The target is outer membrane protein W from Moraxellaceae.

Target sequence: MKAVKLSAIAAAALLSTGAMANVVTDAGNAVVKGAKTAGTAVVDGVKNTGGAVVDGGKTLFKTAVNPAAVSLEVGSLGYGANVAWSVNPTTELQAGWAGGDVTDLFGVDDLKIGDYKYDVRESDFSNPYLGVQMRPASNWLTVGAGVIVPDWEIKATPVENRKTGEKTGLTAKDVEATIENGNDLAPYLTVGFRPNLNKNWGVFGEVGAAYMGKPDVTFTTNEANVSTATQSKIRADIRNEDLLRWFPIAKVGVTYRF

Starting binder sequence: SKEAKKALKKFFRKESKVMKKFFKKLKKILGKLLNGEDGKEELKKFLREYGKEPDEDEDDLLSLIEDLFIVIARQFTSFFVRFLELLAKIFFNN

Modelled complex:
Amino acid sequence: MKAVKLSAIAAAALLSTGAMANVVTDAGNAVVKGAKTAGTAVVDGVKNTGGAVVDGGKTLFKTAVNPAAVSLEVGSLGYGANVAWSVNPTTELQAGWAGGDVTDLFGVDDLKIGDYKYDVRESDFSNPYLGVQMRPASNWLTVGAGVIVPDWEIKATPVENRKTGEKTGLTAKDVEATIENGNDLAPYLTVGFRPNLNKNWGVFGEVGAAYMGKPDVTFTTNEANVSTATQSKIRADIRNEDLLRWFPIAKVGVTYRF
Amino acid sequence: SKEAKKALKKFFRKESKVMKKFFKKLKKILGKLLNGEDGKEELKKFLREYGKEPDEDEDDLLSLIEDLFIVIARQFTSFFVRFLELLAKIFFNN
């Protein structure tokens, strides 16, 4: 790191995209797609930045085609899997996806936010992610960090005023709030427990959080059912809900190591 | 750049649709297996659909699950390689 300078183009890409650090292409890129023009431009553009940037990209590409482990997971981001690539004995890169109808998966029928209790009709989570996981003590303890590219939504209808106890009488046909992720990129941190059961199999649990930002809220309603003032208050209350902004991560799973 | 952000968002949206369909099918099959229903044949069919032919006499559930993990590894390896290629185009593109 000290002796290696990233080009201004590399630094800007790393900061703006949340992508893998030190991504560099060379002739290896042509193997995957035959992208000769892109590969040539990359080599020409970084001749003066030194071989460390090119070497890092070659190592990352070679690592990418030789995964070290696969995991299945279920948790607060949904169900799915990730694949891990070993960088060194205590550090792995991860790419994964978790999603599905998470509220249905865990039997979440209602939400209580601000002045209202909401009846949850469905959710649709789609959370690809990229990150790094480390074993800082070279044992079962893990620490992870990375970014999620979230695309989740929850559809709900206000059915009870919590201050008065009064039922609204509304159904999803009358009014529906769609609550969506706020940020396009959500950084995350986790700590976890990942013992190996034998050479090939392990289990894990992880907890942490992702910063999803203030959620977006849209309404499908005619104006007679819910006033504009009430919609604005509902939107503000949902946007201030801490557990939608600082989205908790809790997941468990199994790992197969190759 | 705003063009780089748009390209990455489009890429992840496309890949996420593929992954959602893949895992929706898999969740259904694993649900049958966990409920004691006969899900082995559906798992074998799923493995064939994604390019992993079961061995001749492969009826052992553990062996089928190992094949499933190979299929998952292939899916994410392809995704990760495509991601690196996109980054190379964005990072070192004109």

All structures and binding effects described here come from computation rather than measurement.

## Step 1

Can you tell me whether K20M+F91V improves or worsens binding to the target?

Prediction: It worsens it, and the starting design remains the incumbent. In binder helix 1, K20 lies against target W97 and forms a salt bridge with target D124, while F91 in helix 3 only grazes target V23. The variant cannot be placed reliably. Methionine's lack of charge is a plausible cause, though the mutations are not tested separately.

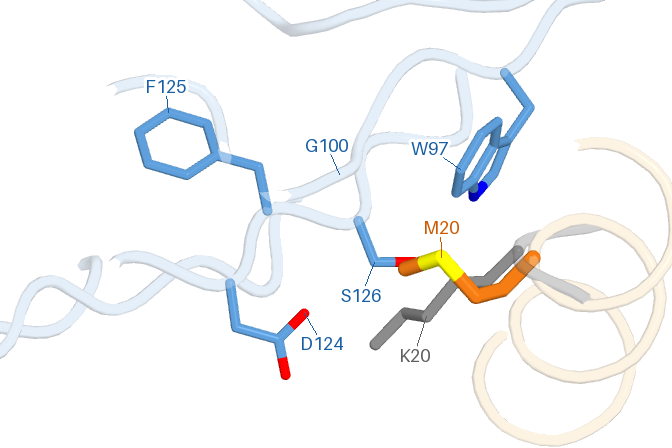
K20M near target W97 and D124, with the old side chain gray, the new one orange and target residues blue. In every panel, a dashed line is a polar contact in that particular model; some don't hold up in repeat predictions, and the text doesn't count them.

## Step 2

Predict the direction in which F23S+K27N shifts affinity for the target.

Prediction: Downward; affinity likely drops. In helix 1, F23 covers target Y79, G80, A81 and W97, and K27 rests on Y79. The variant's binding position is uncertain, but two shorter, polar side chains probably cannot cover this patch.

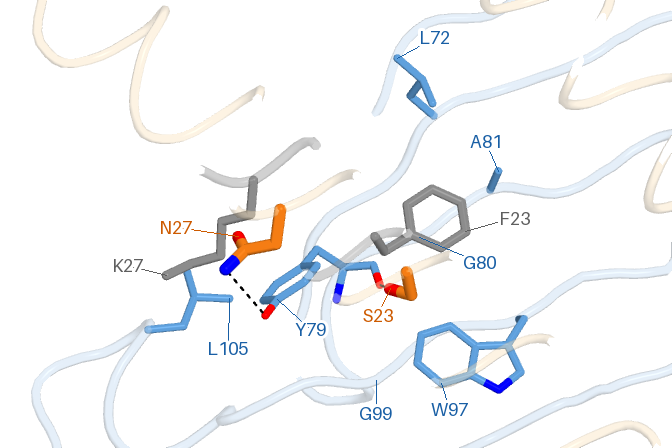
F23S+K27N with target Y79, G80, A81 and W97.

## Step 3

Does the F69M variant enhance binding to the target?

Prediction: Yes, modelled binding improves, and it becomes the incumbent. The binder shifts, yet M69 in helix 3 meets the same target residues as F69: V70, L72, W201 and Y256. Flexible methionine may fit this hydrophobic surface better than a rigid ring.

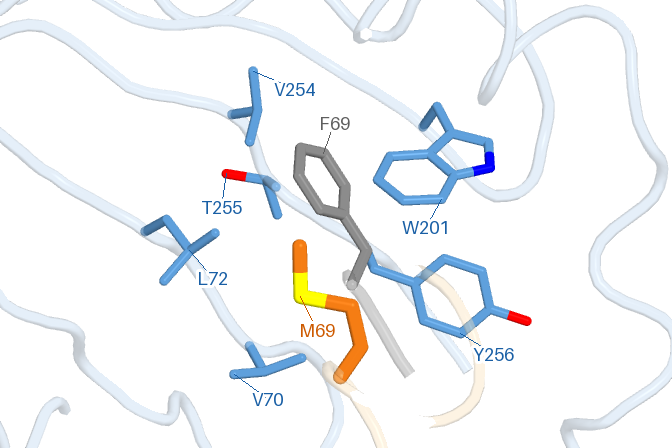
F69M with target V70, L72, W201 and Y256.

## Step 4

True or false: the I65L+D67V variant binds less tightly than the incumbent.

Prediction: False; it is expected to bind more tightly, and both mutations are kept. In helix 3, position 65 just brushes target W201 before and after, and position 67 has no lasting partner. As the binder moves, its K5 gains a salt bridge with target D184 and its M69 reaches target S71, while its F79 leaves target A95. The benefit may be indirect.

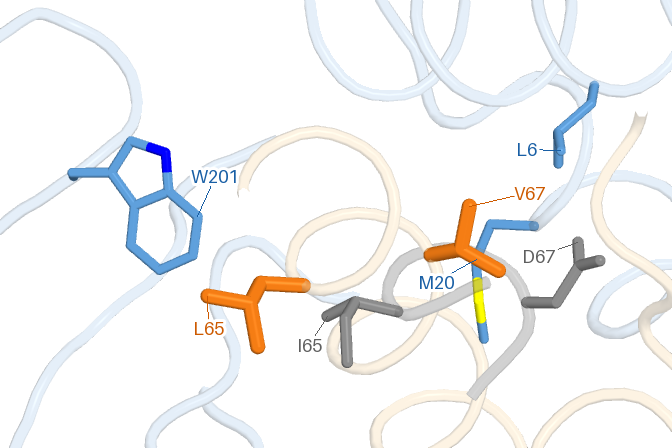
I65L+D67V with target L6, M20 and W201.

## Step 5

Can you tell me whether M19L+F83Y improves or worsens binding?

Prediction: It worsens it. Position 19 in helix 1 stays against target W97, but in helix 3, Y83 hardly reaches target L130, which F83 contacts. The added hydroxyl may suit this nonpolar spot poorly, although M19L could also be responsible.

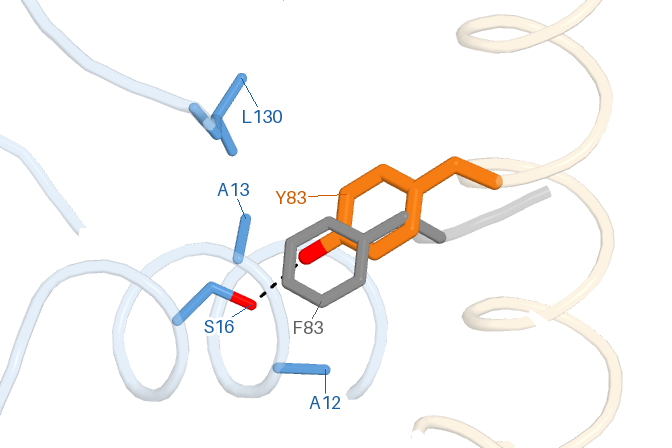
F83Y with target L130, A12, A13 and S16.

## Step 6

Predict the direction in which E53D shifts affinity.

Prediction: Neither direction; affinity is likely about the same, so the incumbent stays. Although the binder shifts, this loop position makes no persistent target contact with either residue, and the negative charge is preserved.

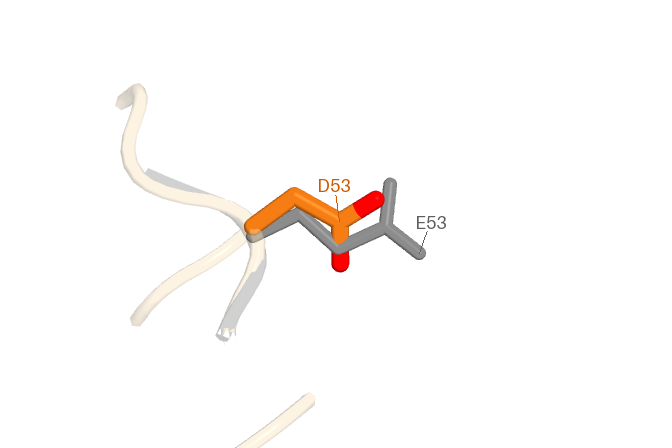
E53D, with the old binder overlaid on the new pose and no target residue near enough to draw.

## Step 7

Does the M19F variant enhance binding?

Prediction: No, computed binding is essentially unaltered, and the mutation is dropped. Both side chains lie against target W97, so an aromatic ring here appears to offer no advantage over methionine.

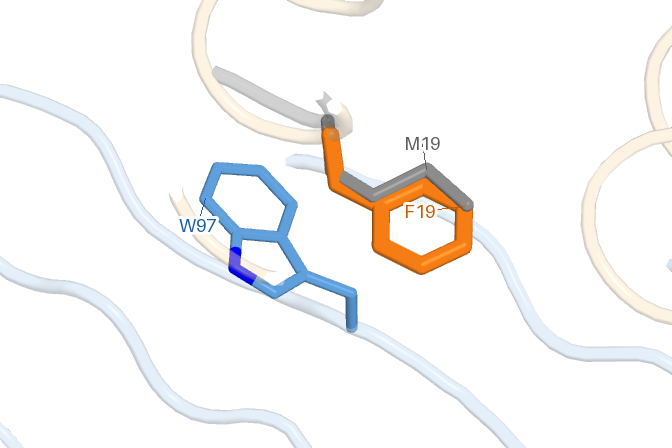
M19F beside target W97.

## Step 8

True or false: the L62F+F92Y variant binds less tightly than the incumbent.

Prediction: False; predicted binding is roughly equal, and neither mutation is kept. In helix 3, F62 loses the contact L62 makes with target W201, while position 92 trades target A38 for A41. Either these contacts matter little or the changes offset each other.

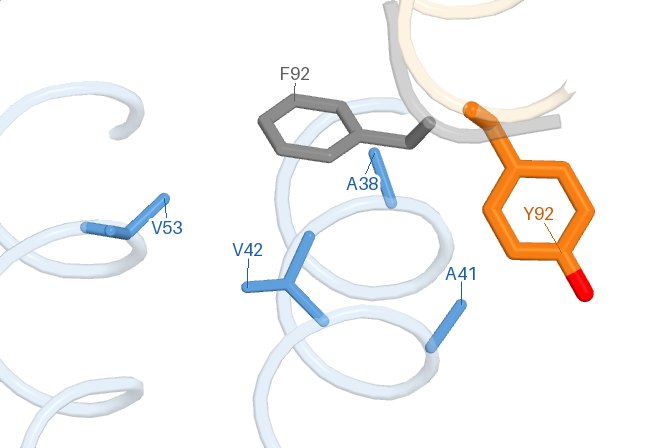
F92Y with target A38, A41, V42 and V53.

## Step 9

Can you tell me whether V67I+F76K improves or worsens binding?

Prediction: It worsens it. Position 67 still has no stable partner. F76, also in helix 3, spans target A81, V83, A95, G96 and W97, whereas K76 misses A95 and G96. Binder F83 also leaves target L130, while binder T77 and V81 gain target V65 and F61. Replacing a broad ring with a charge on this hydrophobic patch is the likelier cause.

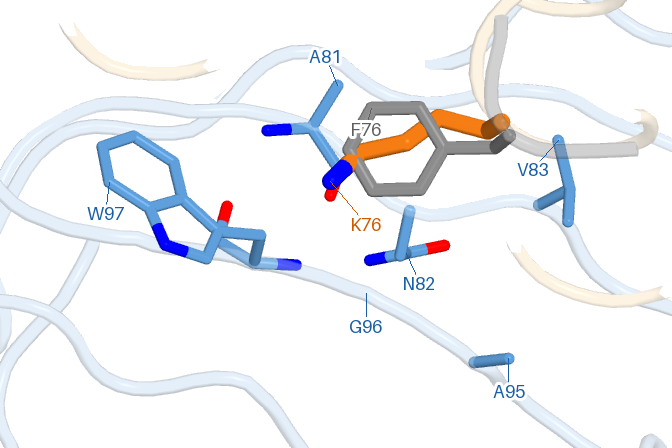
F76K with target A81, V83, A95, G96 and W97.

## Step 10

Predict the direction in which M19N+E58L shifts affinity.

Prediction: Upward; affinity likely rises, giving a new incumbent. N19 retains the contact with target W97, and loop position 58 has no regular partner before or after. The binder shifts and its T77 gains target V65, but its K9, F76 and F83 lose target D184, A95 and L130, respectively. These contacts do not explain the gain, and neither mutation can be credited alone.

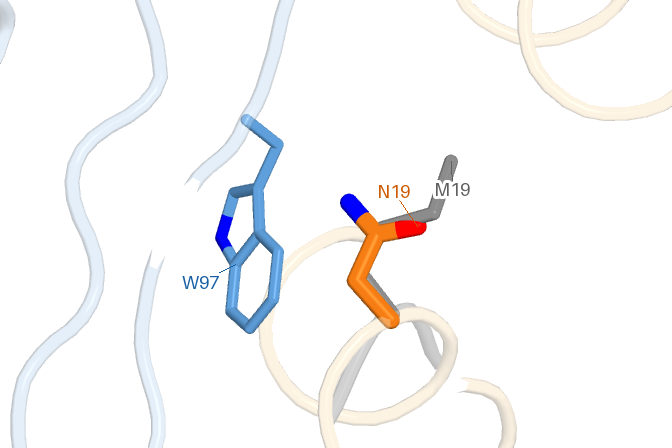
M19N beside target W97.

## Step 11

Does the L65Q+F80Y variant enhance binding?

Prediction: No, it sharply reduces modelled binding. In helix 3, L65 by now rests on target W201; Q65 loses that contact, as does neighboring binder L62. Y80 keeps F80's contacts with target A64, W85 and A95 but not L130. Both mutations bring polar groups to largely nonpolar surfaces, which may account for the drop.

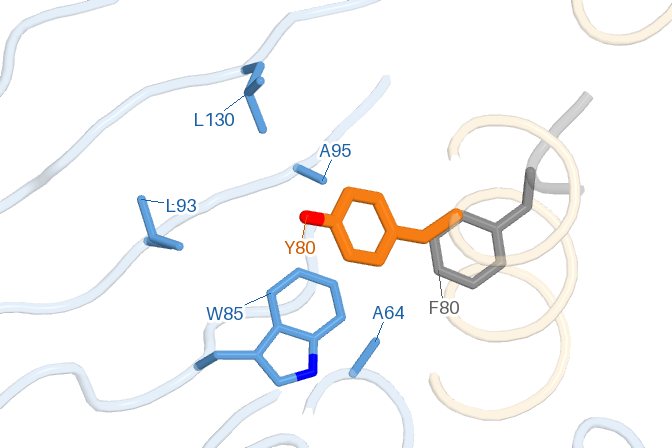
F80Y with target A64, W85, A95 and L130.

## Step 12

True or false: the K24R+E66K variant binds less tightly than the incumbent.

Prediction: False; expected binding is about equal, and the incumbent stands. Position 24 in helix 1 only skims target Y79 either way. In helix 3, K66 keeps E66's contact with target Y256 but loses W201, as does binder L65. Neither the charge at 66 nor these W201 contacts seem decisive.

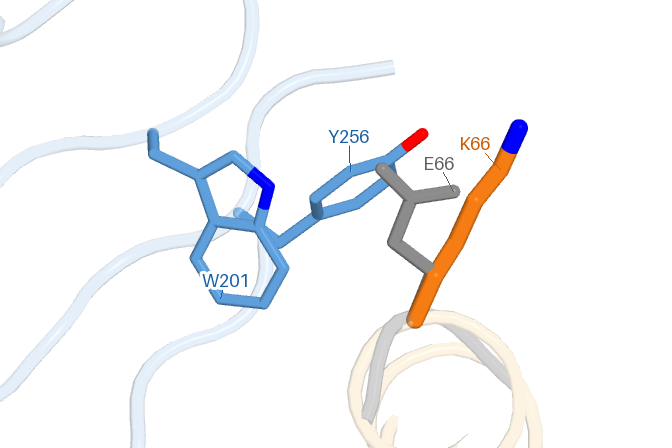
E66K with target W201 and Y256.

## Step 13

Can you tell me whether I72S improves or worsens binding?

Prediction: Neither; it looks neutral and is not kept. I72 in helix 3 sits against target V70 and L72, which the smaller serine scarcely reaches. Binder K27, L65 and F76 lose target L105, W201 and V83, respectively. However, binder F23 gains target L72, perhaps compensating in part.

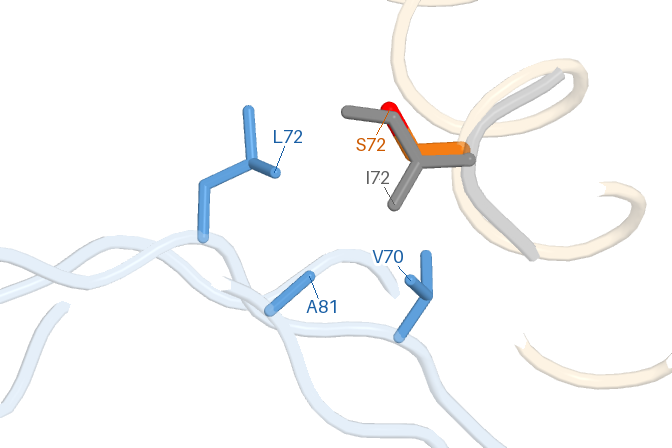
I72S with target V70, L72 and A81.

## Step 14

Predict the direction in which F12L+N19K shifts affinity.

Prediction: Downward; affinity likely falls. In helix 1, L12 keeps F12's partners, target P128 and V149, and K19 still meets target W97. Binder K9 even regains its salt bridge with target D184. The contacts leave the loss unexplained, though leucine's smaller surface or a new charge beside binder K20 might contribute.

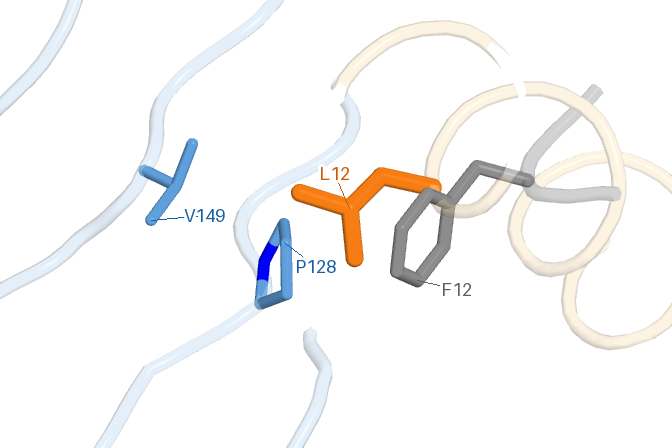
F12L with target P128 and V149.

## Step 15

Does the T77V+F91A variant enhance binding?

Prediction: Yes, computed binding improves, and both mutations carry forward. In helix 3, V77 keeps threonine's contact with target V65 and adds P67, while position 91 has no consistent partner before or after. Binder F80 loses target L130. Exchanging a hydroxyl for a methyl plausibly suits the nonpolar V65 and P67, but F91A may also contribute.

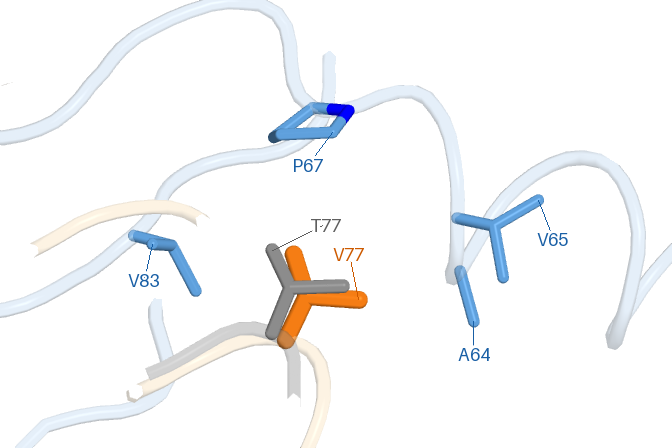
T77V with target A64, V65, P67 and V83.

## Step 16

True or false: the F23V+K24H variant binds less tightly than the incumbent.

Prediction: True, it is expected to bind less tightly. V23 retains target Y79, G80 and W97 but loses A81, and H24 gives up a faint contact with Y79. Binder K27 and F76 lose target L105 and N82, although binder F80 regains target L130. Valine is probably too small to replace the ring.

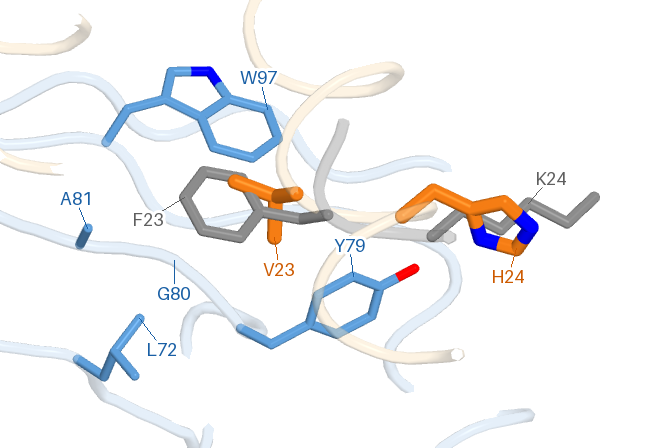
F23V+K24H with target Y79, G80, A81 and W97.

## Step 17

Can you tell me whether N19Y+F23L improves or worsens binding?

Prediction: It worsens it greatly. Y19 stays on target W97, while L23, like valine, keeps target Y79, G80 and W97 but misses A81. Binder F76 loses target N82. Binder S16 gains a hydrogen bond to target W97, and binder F80 and F83 gain target L93 and L130, without rescuing the variant. Losing F23 is the recurring suspect, though tyrosine may add to the cost.

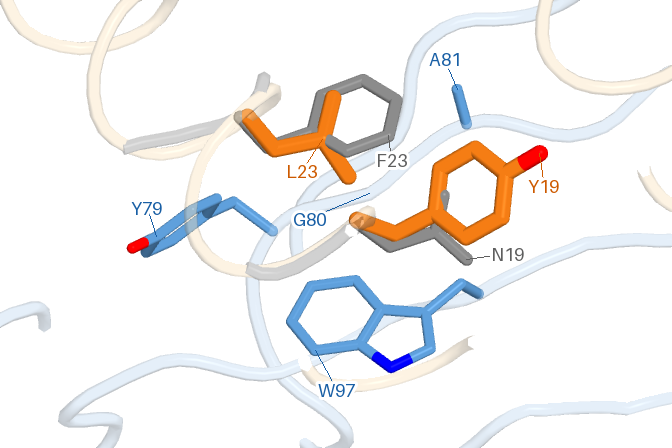
N19Y+F23L with target Y79, G80, A81 and W97, the old binder overlaid on the new pose.

## What the target wants

The best design comes from step 15 and carries M19N+E58L+I65L+D67V+F69M+T77V+F91A. It is predicted to bind far better than the start, with a confidently modelled interface.

Final binder sequence: SKEAKKALKKFFRKESKVNKKFFKKLKKILGKLLNGEDGKEELKKFLREYGKEPDEDLDDLLSLLEVLMIVIARQFVSFFVRFLELLAKIAFNN

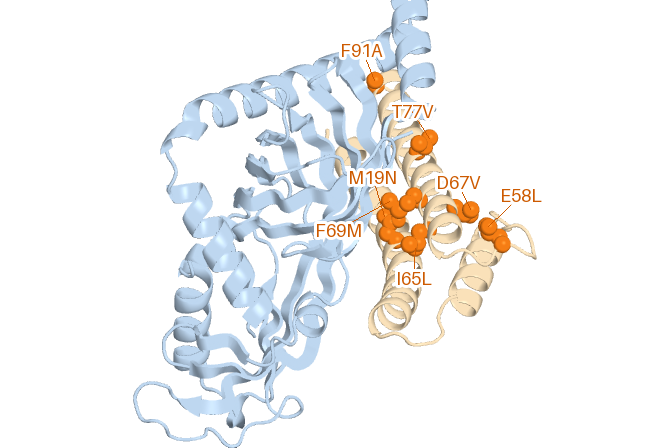
The final complex, with the target pale blue, the binder pale orange and side chains that differ from the start as orange spheres.

The predictions favor a mostly hydrophobic face, formed by binder helices 1 and 3, against the target's strands. In helix 1, they favor phenylalanine at 23 over target Y79, G80, A81 and W97, and at 12 over target P128 and V149. Binder K20 and K5 supply positive charges for target D124 and D184, and binder S16 hydrogen-bonds to target S126. Position 19, beside target W97, accommodates both polar and nonpolar residues.

In helix 3, they favor methionine at 69 against target V70, L72, W201 and Y256, the only gain traced to a single mutation. They also support phenylalanine at 76 over target A81, V83 and W97, phenylalanine at 80 against target W85 and A95, valine at 77 by target V65 and P67, and leucine at 65 near target W201. Binder positions 53, 66 and 72 tolerate the substitutions tried.

The predictions argue against shrinking F12 or F23, removing K20's charge, placing a charge at 76, or adding polar groups at 65, 80 and 83. Each warning rests on paired mutations, with the most consistent evidence supporting F23.